# Minibinder design against a bacterial DUF427 domain-containing protein

Target sequence: MVKATWNGAVLAESDKTVVVEGNHYFPRSAIRPEFFKPSDTTSICPWKGTANHSIVVGGAENRDAAWYYAEPKAAAAEIKDRIAFWKGVEIS

Starting binder sequence: MNLSDEELNAASEILLDKDDNGEITVDEIILLIYYLEEVIRRFKERGNYPRAGDARYGKRIFLRELAASQ

Computed backbone of the complex, before any changes:
Amino acid sequence: MVKATWNGAVLAESDKTVVVEGNHYFPRSAIRPEFFKPSDTTSICPWKGTANHSIVVGGAENRDAAWYYAEPKAAAAEIKDRIAFWKGVEIS
Amino acid sequence: MNLSDEELNAASEILLDKDDNGEITVDEIILLIYYLEEVIRRFKERGNYPRAGDARYGKRIFLRELAASQ
Repeated sequence: MVKATWNGAVLAESDKTVVVEGNHYFPRSAIRPEFFKPSDTTSICPWKGTANHSIVVGGAENRDAAWYYAEPKAAAAEIKDRIAFWKGVEIS
Repeated sequence: MNLSDEELNAASEILLDKDDNGEITVDEIILLIYYLEEVIRRFKERGNYPRAGDARYGKRIFLRELAASQ
């Protein structure tokens, strides 16, 4: 079981994560959507369809701390639409 | 490299679209790999090691594609 936590909240929890380059990619069914806010931030990316989310816990915001890829290459299909985290989000 | 993040992303997306359409040339694959190396460098500079890792994964995929084209 792998968890993503920030500011005292469990953002996602799953035993079905995919690990690529040390990154834990959570299935969308595993996130707690009340903590996620879509972001319009455009970032550089290796794939098309990159989207960012901010994490909001108790009024605090961790801007653009989560991302996913909607249109990865077929060779990277295992991470399609899965959620990954950075910026102080703890993976345990 | 002198490109802004937005310019780098736009340039990369053109090549990714060509790859998706089967229109990418060998020289363009090499250029895309070059762009991915810059993406890796920028994410590492910014402490975003997870996304640097994703870009490295992408680079490996295109290196494999390059090898298959030769």

All structures and changes in binding were computed, not measured.

## Step 1: Arg46 to Gln, Tyr57 to Phe

With Arg46 to Gln and Tyr57 to Phe, the binder's predicted hold on the target was about the same. On helix 3, Phe57 still lay against target Val20 and Ala76, but lacked tyrosine's hydrogen bonds to Glu78 and the Ala75 backbone. Gln46, on helix 2, only grazed target Trp86. New contacts, including binder Leu8 with target Ile44, may have compensated. The starting design remained the template, the best design so far and the basis for further mutations.

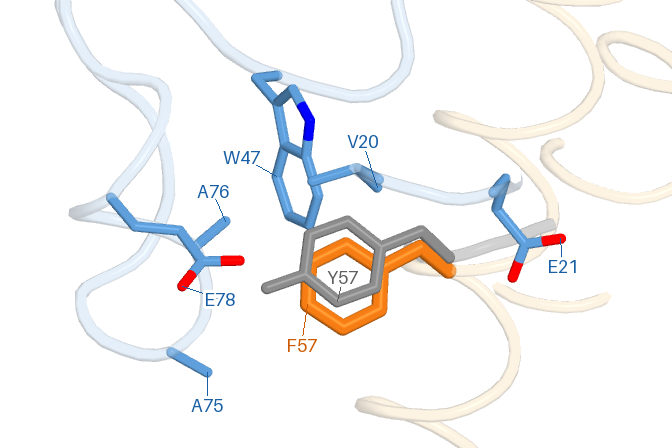
Tyr57 to Phe near target Val20, Ala76 and Glu78, with the old side chain gray, the new one orange and target residues blue. Only one of the repeated predictions is pictured each time, with dashes for its possible hydrogen bonds; some don't hold up in repeat predictions, and the text doesn't count them.

## Step 2: Asn9 to His, Gly47 to Val

Asn9 to His and Gly47 to Val were assessed together; the binder was predicted to fall far short of the template. Asn9 on helix 1 had rested against target Ile44, and loop residue Gly47 had brushed target Trp86. The variant could not be placed reliably, leaving the cause unresolved.

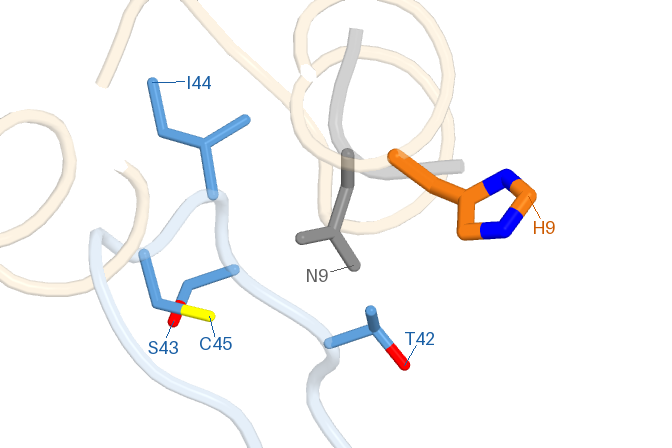
Asn9 to His, overlaid on the template's pose beside target Ser43 and Ile44.

## Step 3: Asp19 to Gln, Gly47 to Tyr

Relative to the template, Asp19 to Gln with Gly47 to Tyr was expected to bind worse. Neutral glutamine could not preserve the salt bridge from helix 1 to target Lys73, and tyrosine may have strained the binder's loop. No dependable model of the complex supported either explanation.

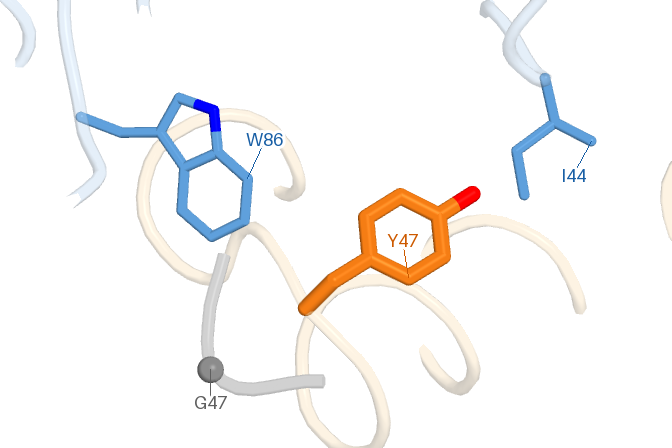
Gly47 to Tyr, overlaid on the template's pose near target Ile44 and Trp86.

## Step 4: Gly58 to Ala, Leu66 to Ile

In the variant with Gly58 to Ala and Leu66 to Ile, the modelled hold was stronger, and it became the template. Gly58 on helix 3 had scarcely reached target Trp47; alanine packed against that ring, as binder Phe62 now did. Position 66 made no lasting contact either way. The added methyl group, which also favors a helix, was the likelier contributor, though it was not tested alone.

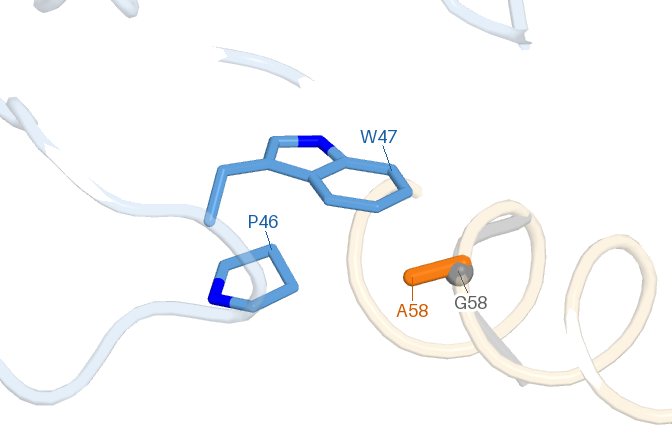
Gly58 to Ala beside target Pro46 and Trp47.

## Step 5: Ala55 to Leu, Arg60 to Val

Ala55 to Leu and Arg60 to Val were evaluated on helix 3; the binder underperformed the template in the prediction. Its placement was uncertain. Leucine may have crowded target Pro46, which alanine had lightly touched, while valine removed the charge that had paired with target Glu21.

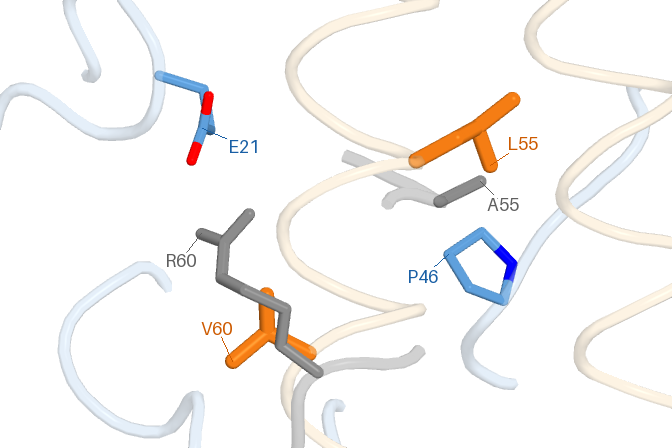
Ala55 to Leu and Arg60 to Val with target Pro46 and Glu21.

## Step 6: Phe43 to Asn

Compared with the template, Phe43 to Asn was predicted to bind better and was carried forward. On helix 2, phenylalanine had leaned on target Ile44, whereas asparagine hydrogen-bonded to that residue's backbone. Binder Val39 also gained contact with target Cys45, although some backbone hydrogen bonds elsewhere disappeared. A small amide seemed to suit this target loop better than hydrophobic bulk.

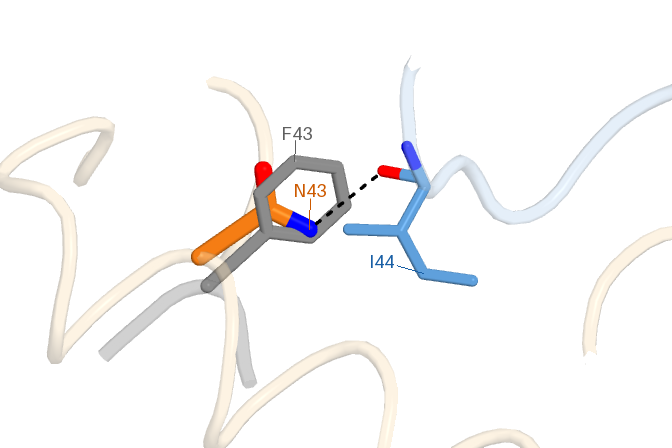
Phe43 to Asn beside target Ile44.

## Step 7: Gly53 to His, Arg56 to His

With Gly53 to His and Arg56 to His, the computed hold was far weaker. On helix 3, Gly53 had skimmed target Glu21 and Arg56 had formed a salt bridge with it. Crowding and lost charge were plausible causes, but no trustworthy bound structure emerged.

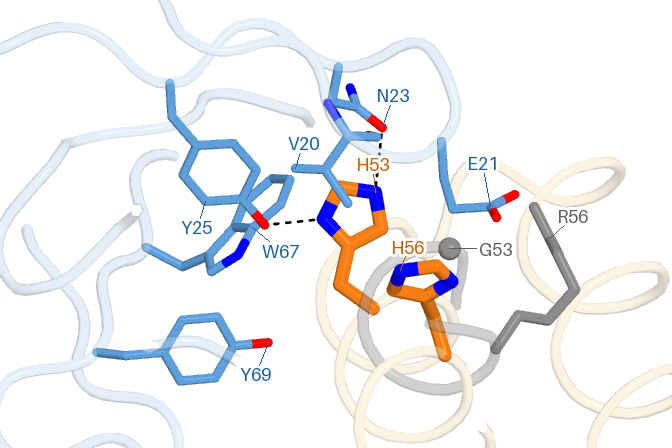
Gly53 to His and Arg56 to His near target Glu21, Asn23 and Tyr25.

## Step 8: Arg51 to Gln, Asp54 to Glu

Arg51 to Gln and Asp54 to Glu were assessed; predicted binding fell far below the template's. On helix 3, Arg51 had hydrogen-bonded to target Ser43 and Asn52, and Asp54 to target Tyr25 and Tyr69. Changing their reach may have disrupted this network, although the variant's position was too uncertain to tell.

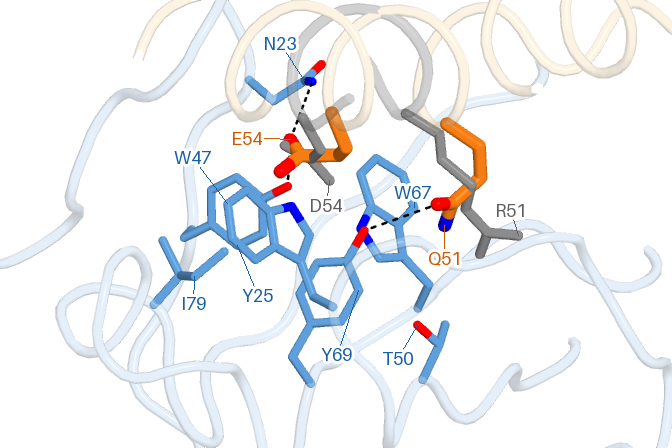
Arg51 to Gln and Asp54 to Glu near target Tyr25, Trp67 and Tyr69.

## Step 9: Pro50 to Tyr

Relative to the template, Pro50 to Tyr was expected to bind worse. Either side chain sat against target Asn23, Trp67 and Trp86, so the contacts did not explain the decline. Proline's rigid ring may have better suited the start of helix 3.

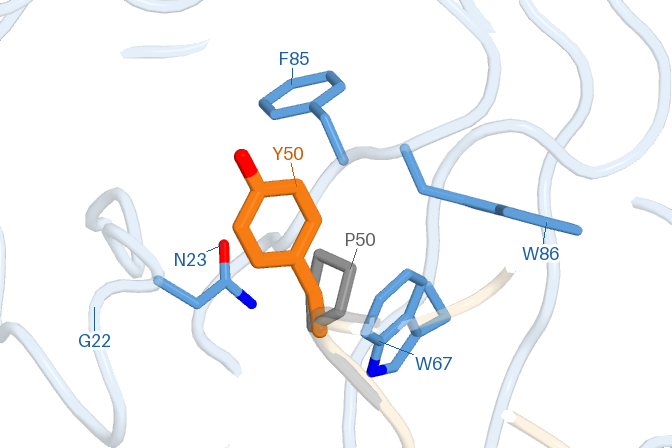
Pro50 to Tyr beside target Asn23, Trp67 and Trp86.

## Step 10: Leu32 to Phe

In the Leu32 to Phe variant, the predicted hold was stronger, and the mutation was kept. Leucine on helix 2 had made no consistent target contact, and phenylalanine only grazed target Pro46. That explained little; the larger ring may instead have improved packing within the binder.

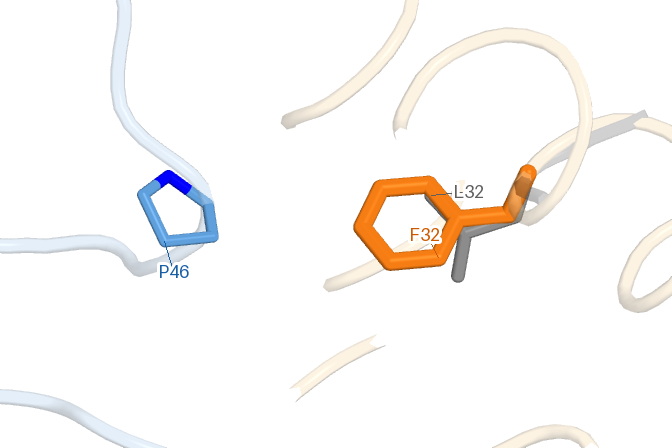
Leu32 to Phe near target Pro46.

## Step 11: Asn43 to Leu, Tyr57 to Leu

Asn43 to Leu and Tyr57 to Leu were tried together; the binder was computed to underperform the template. Leu43 touched target Ile44 but could not hydrogen-bond to its backbone. Leu57 retained contact with target Val20 while losing Ala76 and the hydrogen bond to Glu78. Either mutation could have been responsible.

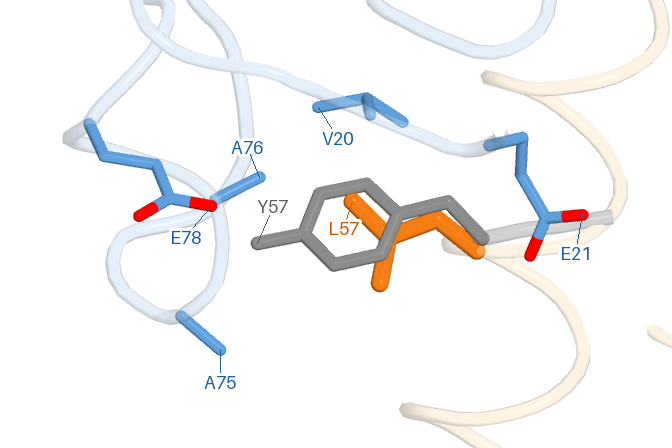
Tyr57 to Leu near target Val20, Ala76 and Glu78.

## Step 12: Asp54 to Glu

Against the template, Asp54 to Glu alone was predicted to bind far worse. Glutamate kept the hydrogen bonds to target Tyr25 and Tyr69 and also bonded to Trp67, but no longer lay against Pro46. These modest changes hardly explained so large a drop. With the charge conserved, the extra methylene presumably fitted poorly among the target's aromatic rings.

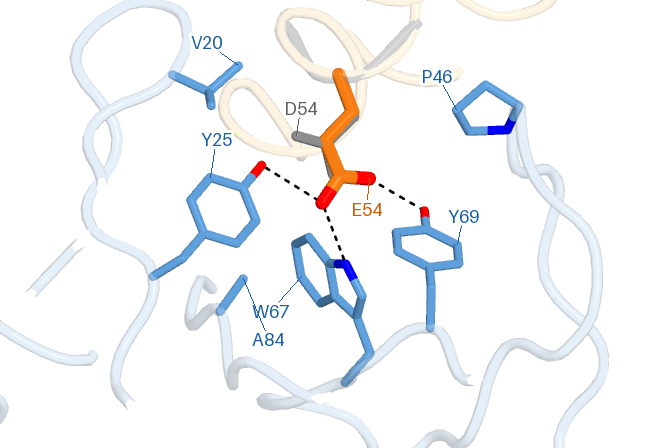
Asp54 to Glu among target Tyr25, Pro46, Trp67 and Tyr69.

## Step 13: Asn9 to Met, Arg46 to Lys

With Asn9 to Met and Arg46 to Lys, the modelled hold was stronger, and both entered the template. Methionine gave up asparagine's hydrogen bond to the target Ser43 backbone but extended its packing from Ile44 to Cys45. Binder residue 46 remained marginal, just reaching target Trp86. Broader hydrophobic contact was a plausible cause, though neither mutation was isolated.

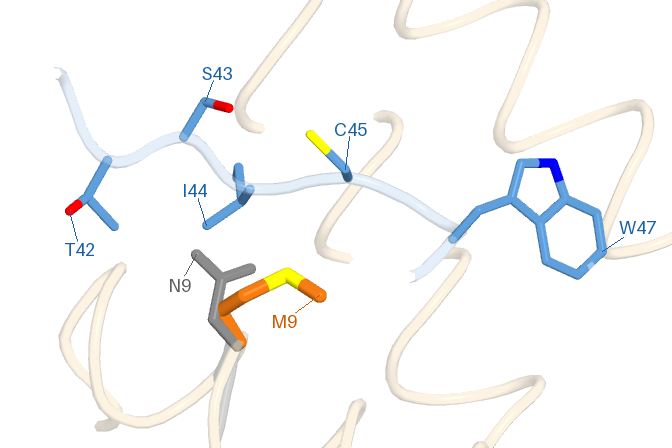
Asn9 to Met beside target Ser43, Ile44 and Cys45.

## Step 14: Leu16 to Phe, Asp54 to Tyr

Leu16 to Phe and Asp54 to Tyr were assessed; the binder trailed the template by a wide predicted margin and sat differently on the target. Phe16 on helix 1 kept contact with target Trp47 but exchanged Lys48 for Lys73 and Ala75. Tyr54 lost aspartate's hydrogen bonds to target Tyr25 and Trp67 and reached toward Pro72 and Ala76, suggesting that the original site could not hold its ring.

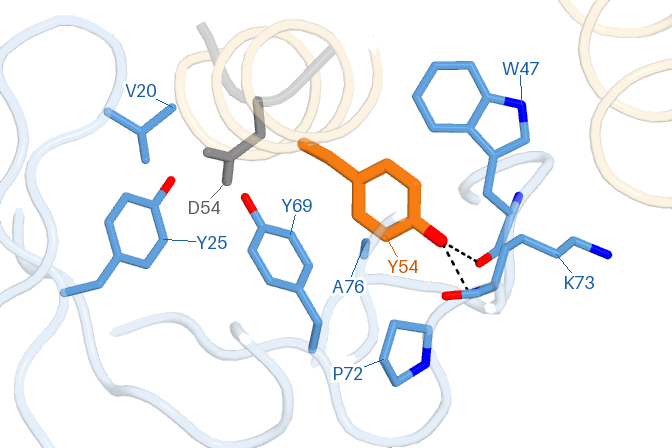
Asp54 to Tyr with target Tyr25, Trp47, Tyr69 and Pro72.

## Step 15: Gly47 to Met, Asn48 to Leu

Relative to the template, Gly47 to Met with Asn48 to Leu was expected to bind far worse. Binder Asn48 had nestled against target Trp67 and Trp86; the variant had no reliable placement. As in steps 2 and 3, losing glycine may have distorted the loop, but each case included another mutation.

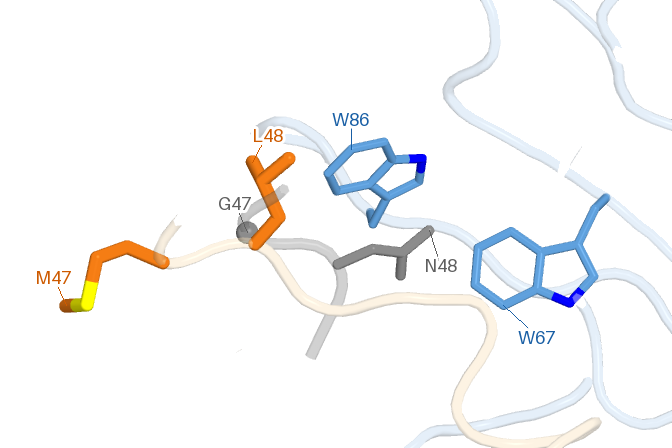
Gly47 to Met and Asn48 to Leu, overlaid on the template's pose beside target Trp67 and Trp86.

## Step 16: Asn48 to Tyr, Asp54 to Met

In the variant with Asn48 to Tyr and Asp54 to Met, the computed hold was much weaker. Tyr48 met target Trp86 but no longer Trp67. Met54 added nonpolar contacts with target Val20, Trp47 and Ile79 while forfeiting aspartate's hydrogen bonds. The extra packing apparently could not offset these losses.

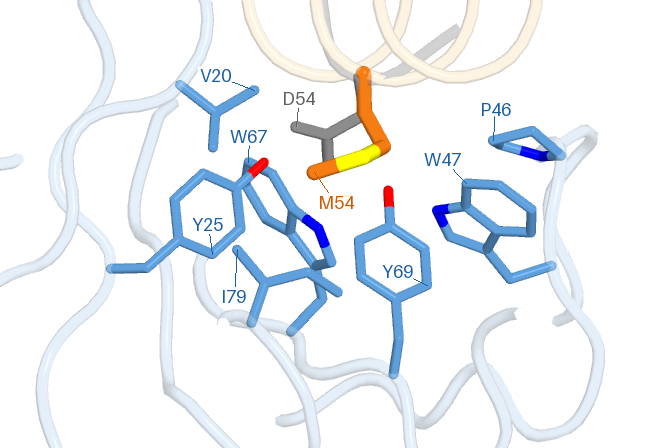
Asp54 to Met among target Val20, Tyr25, Trp47 and Tyr69.

## Step 17: Asp20 to Glu, Leu36 to Ile

Asp20 to Glu and Leu36 to Ile were evaluated; the binder was predicted to underperform the template. Glu20 on helix 1 preserved the salt bridge to target Lys48, whereas Ile36 on helix 2 lost leucine's contact with target Pro46. That loss offered a possible explanation, though the longer acid may also have mattered.

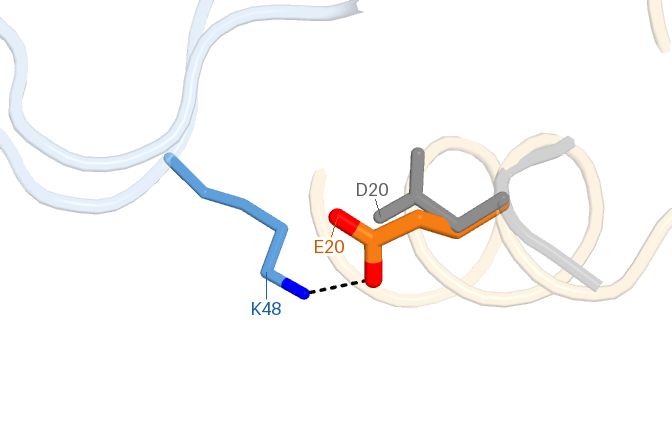
Asp20 to Glu beside target Lys48.

## The final design and what the predictions favored

The best design came from step 13 and was predicted to bind far better than the start, with a confidently modelled interface. It carried Asn9 to Met, Leu32 to Phe, Phe43 to Asn, Arg46 to Lys, Gly58 to Ala and Leu66 to Ile.

Final binder sequence: MNLSDEELMAASEILLDKDDNGEITVDEIILFIYYLEEVIRRNKEKGNYPRAGDARYAKRIFLREIAASQ

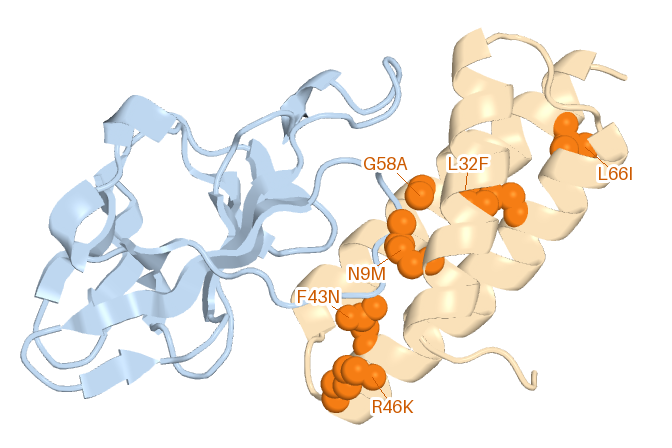
The final complex, with the target pale blue, the binder pale orange and side chains that differ from the start as orange spheres.

The predictions most clearly favored aspartate at binder position 54, hydrogen-bonded to target Tyr25, Trp67 and Tyr69. Every variant replacing it fared far worse, even with glutamate alone. Nearby, Pro50 was preferred to tyrosine, and the best design retained polar Arg51 and an aromatic ring at 57 against target Val20 and Ala76.

Along the target loop from Ile44 to Trp47, the favored binder offered nonpolar Met9, Leu16, Leu36 and Val39, small alanines at 55 and 58, Phe32 at the margin, and an amide at 43 to bond with the backbone. Complementary charges completed the interface: binder Asp17 and Asp20 met target Lys48, Asp19 and Glu65 met target Lys73, and Arg56 and Arg60 met target Glu21.

On the less certain evidence of paired mutations, the predictions argued against removing the binder's charges at 19, 56 or 60, enlarging Gly53 or Ala55, and replacing loop residues Gly47 or Asn48 with bulkier hydrophobic side chains.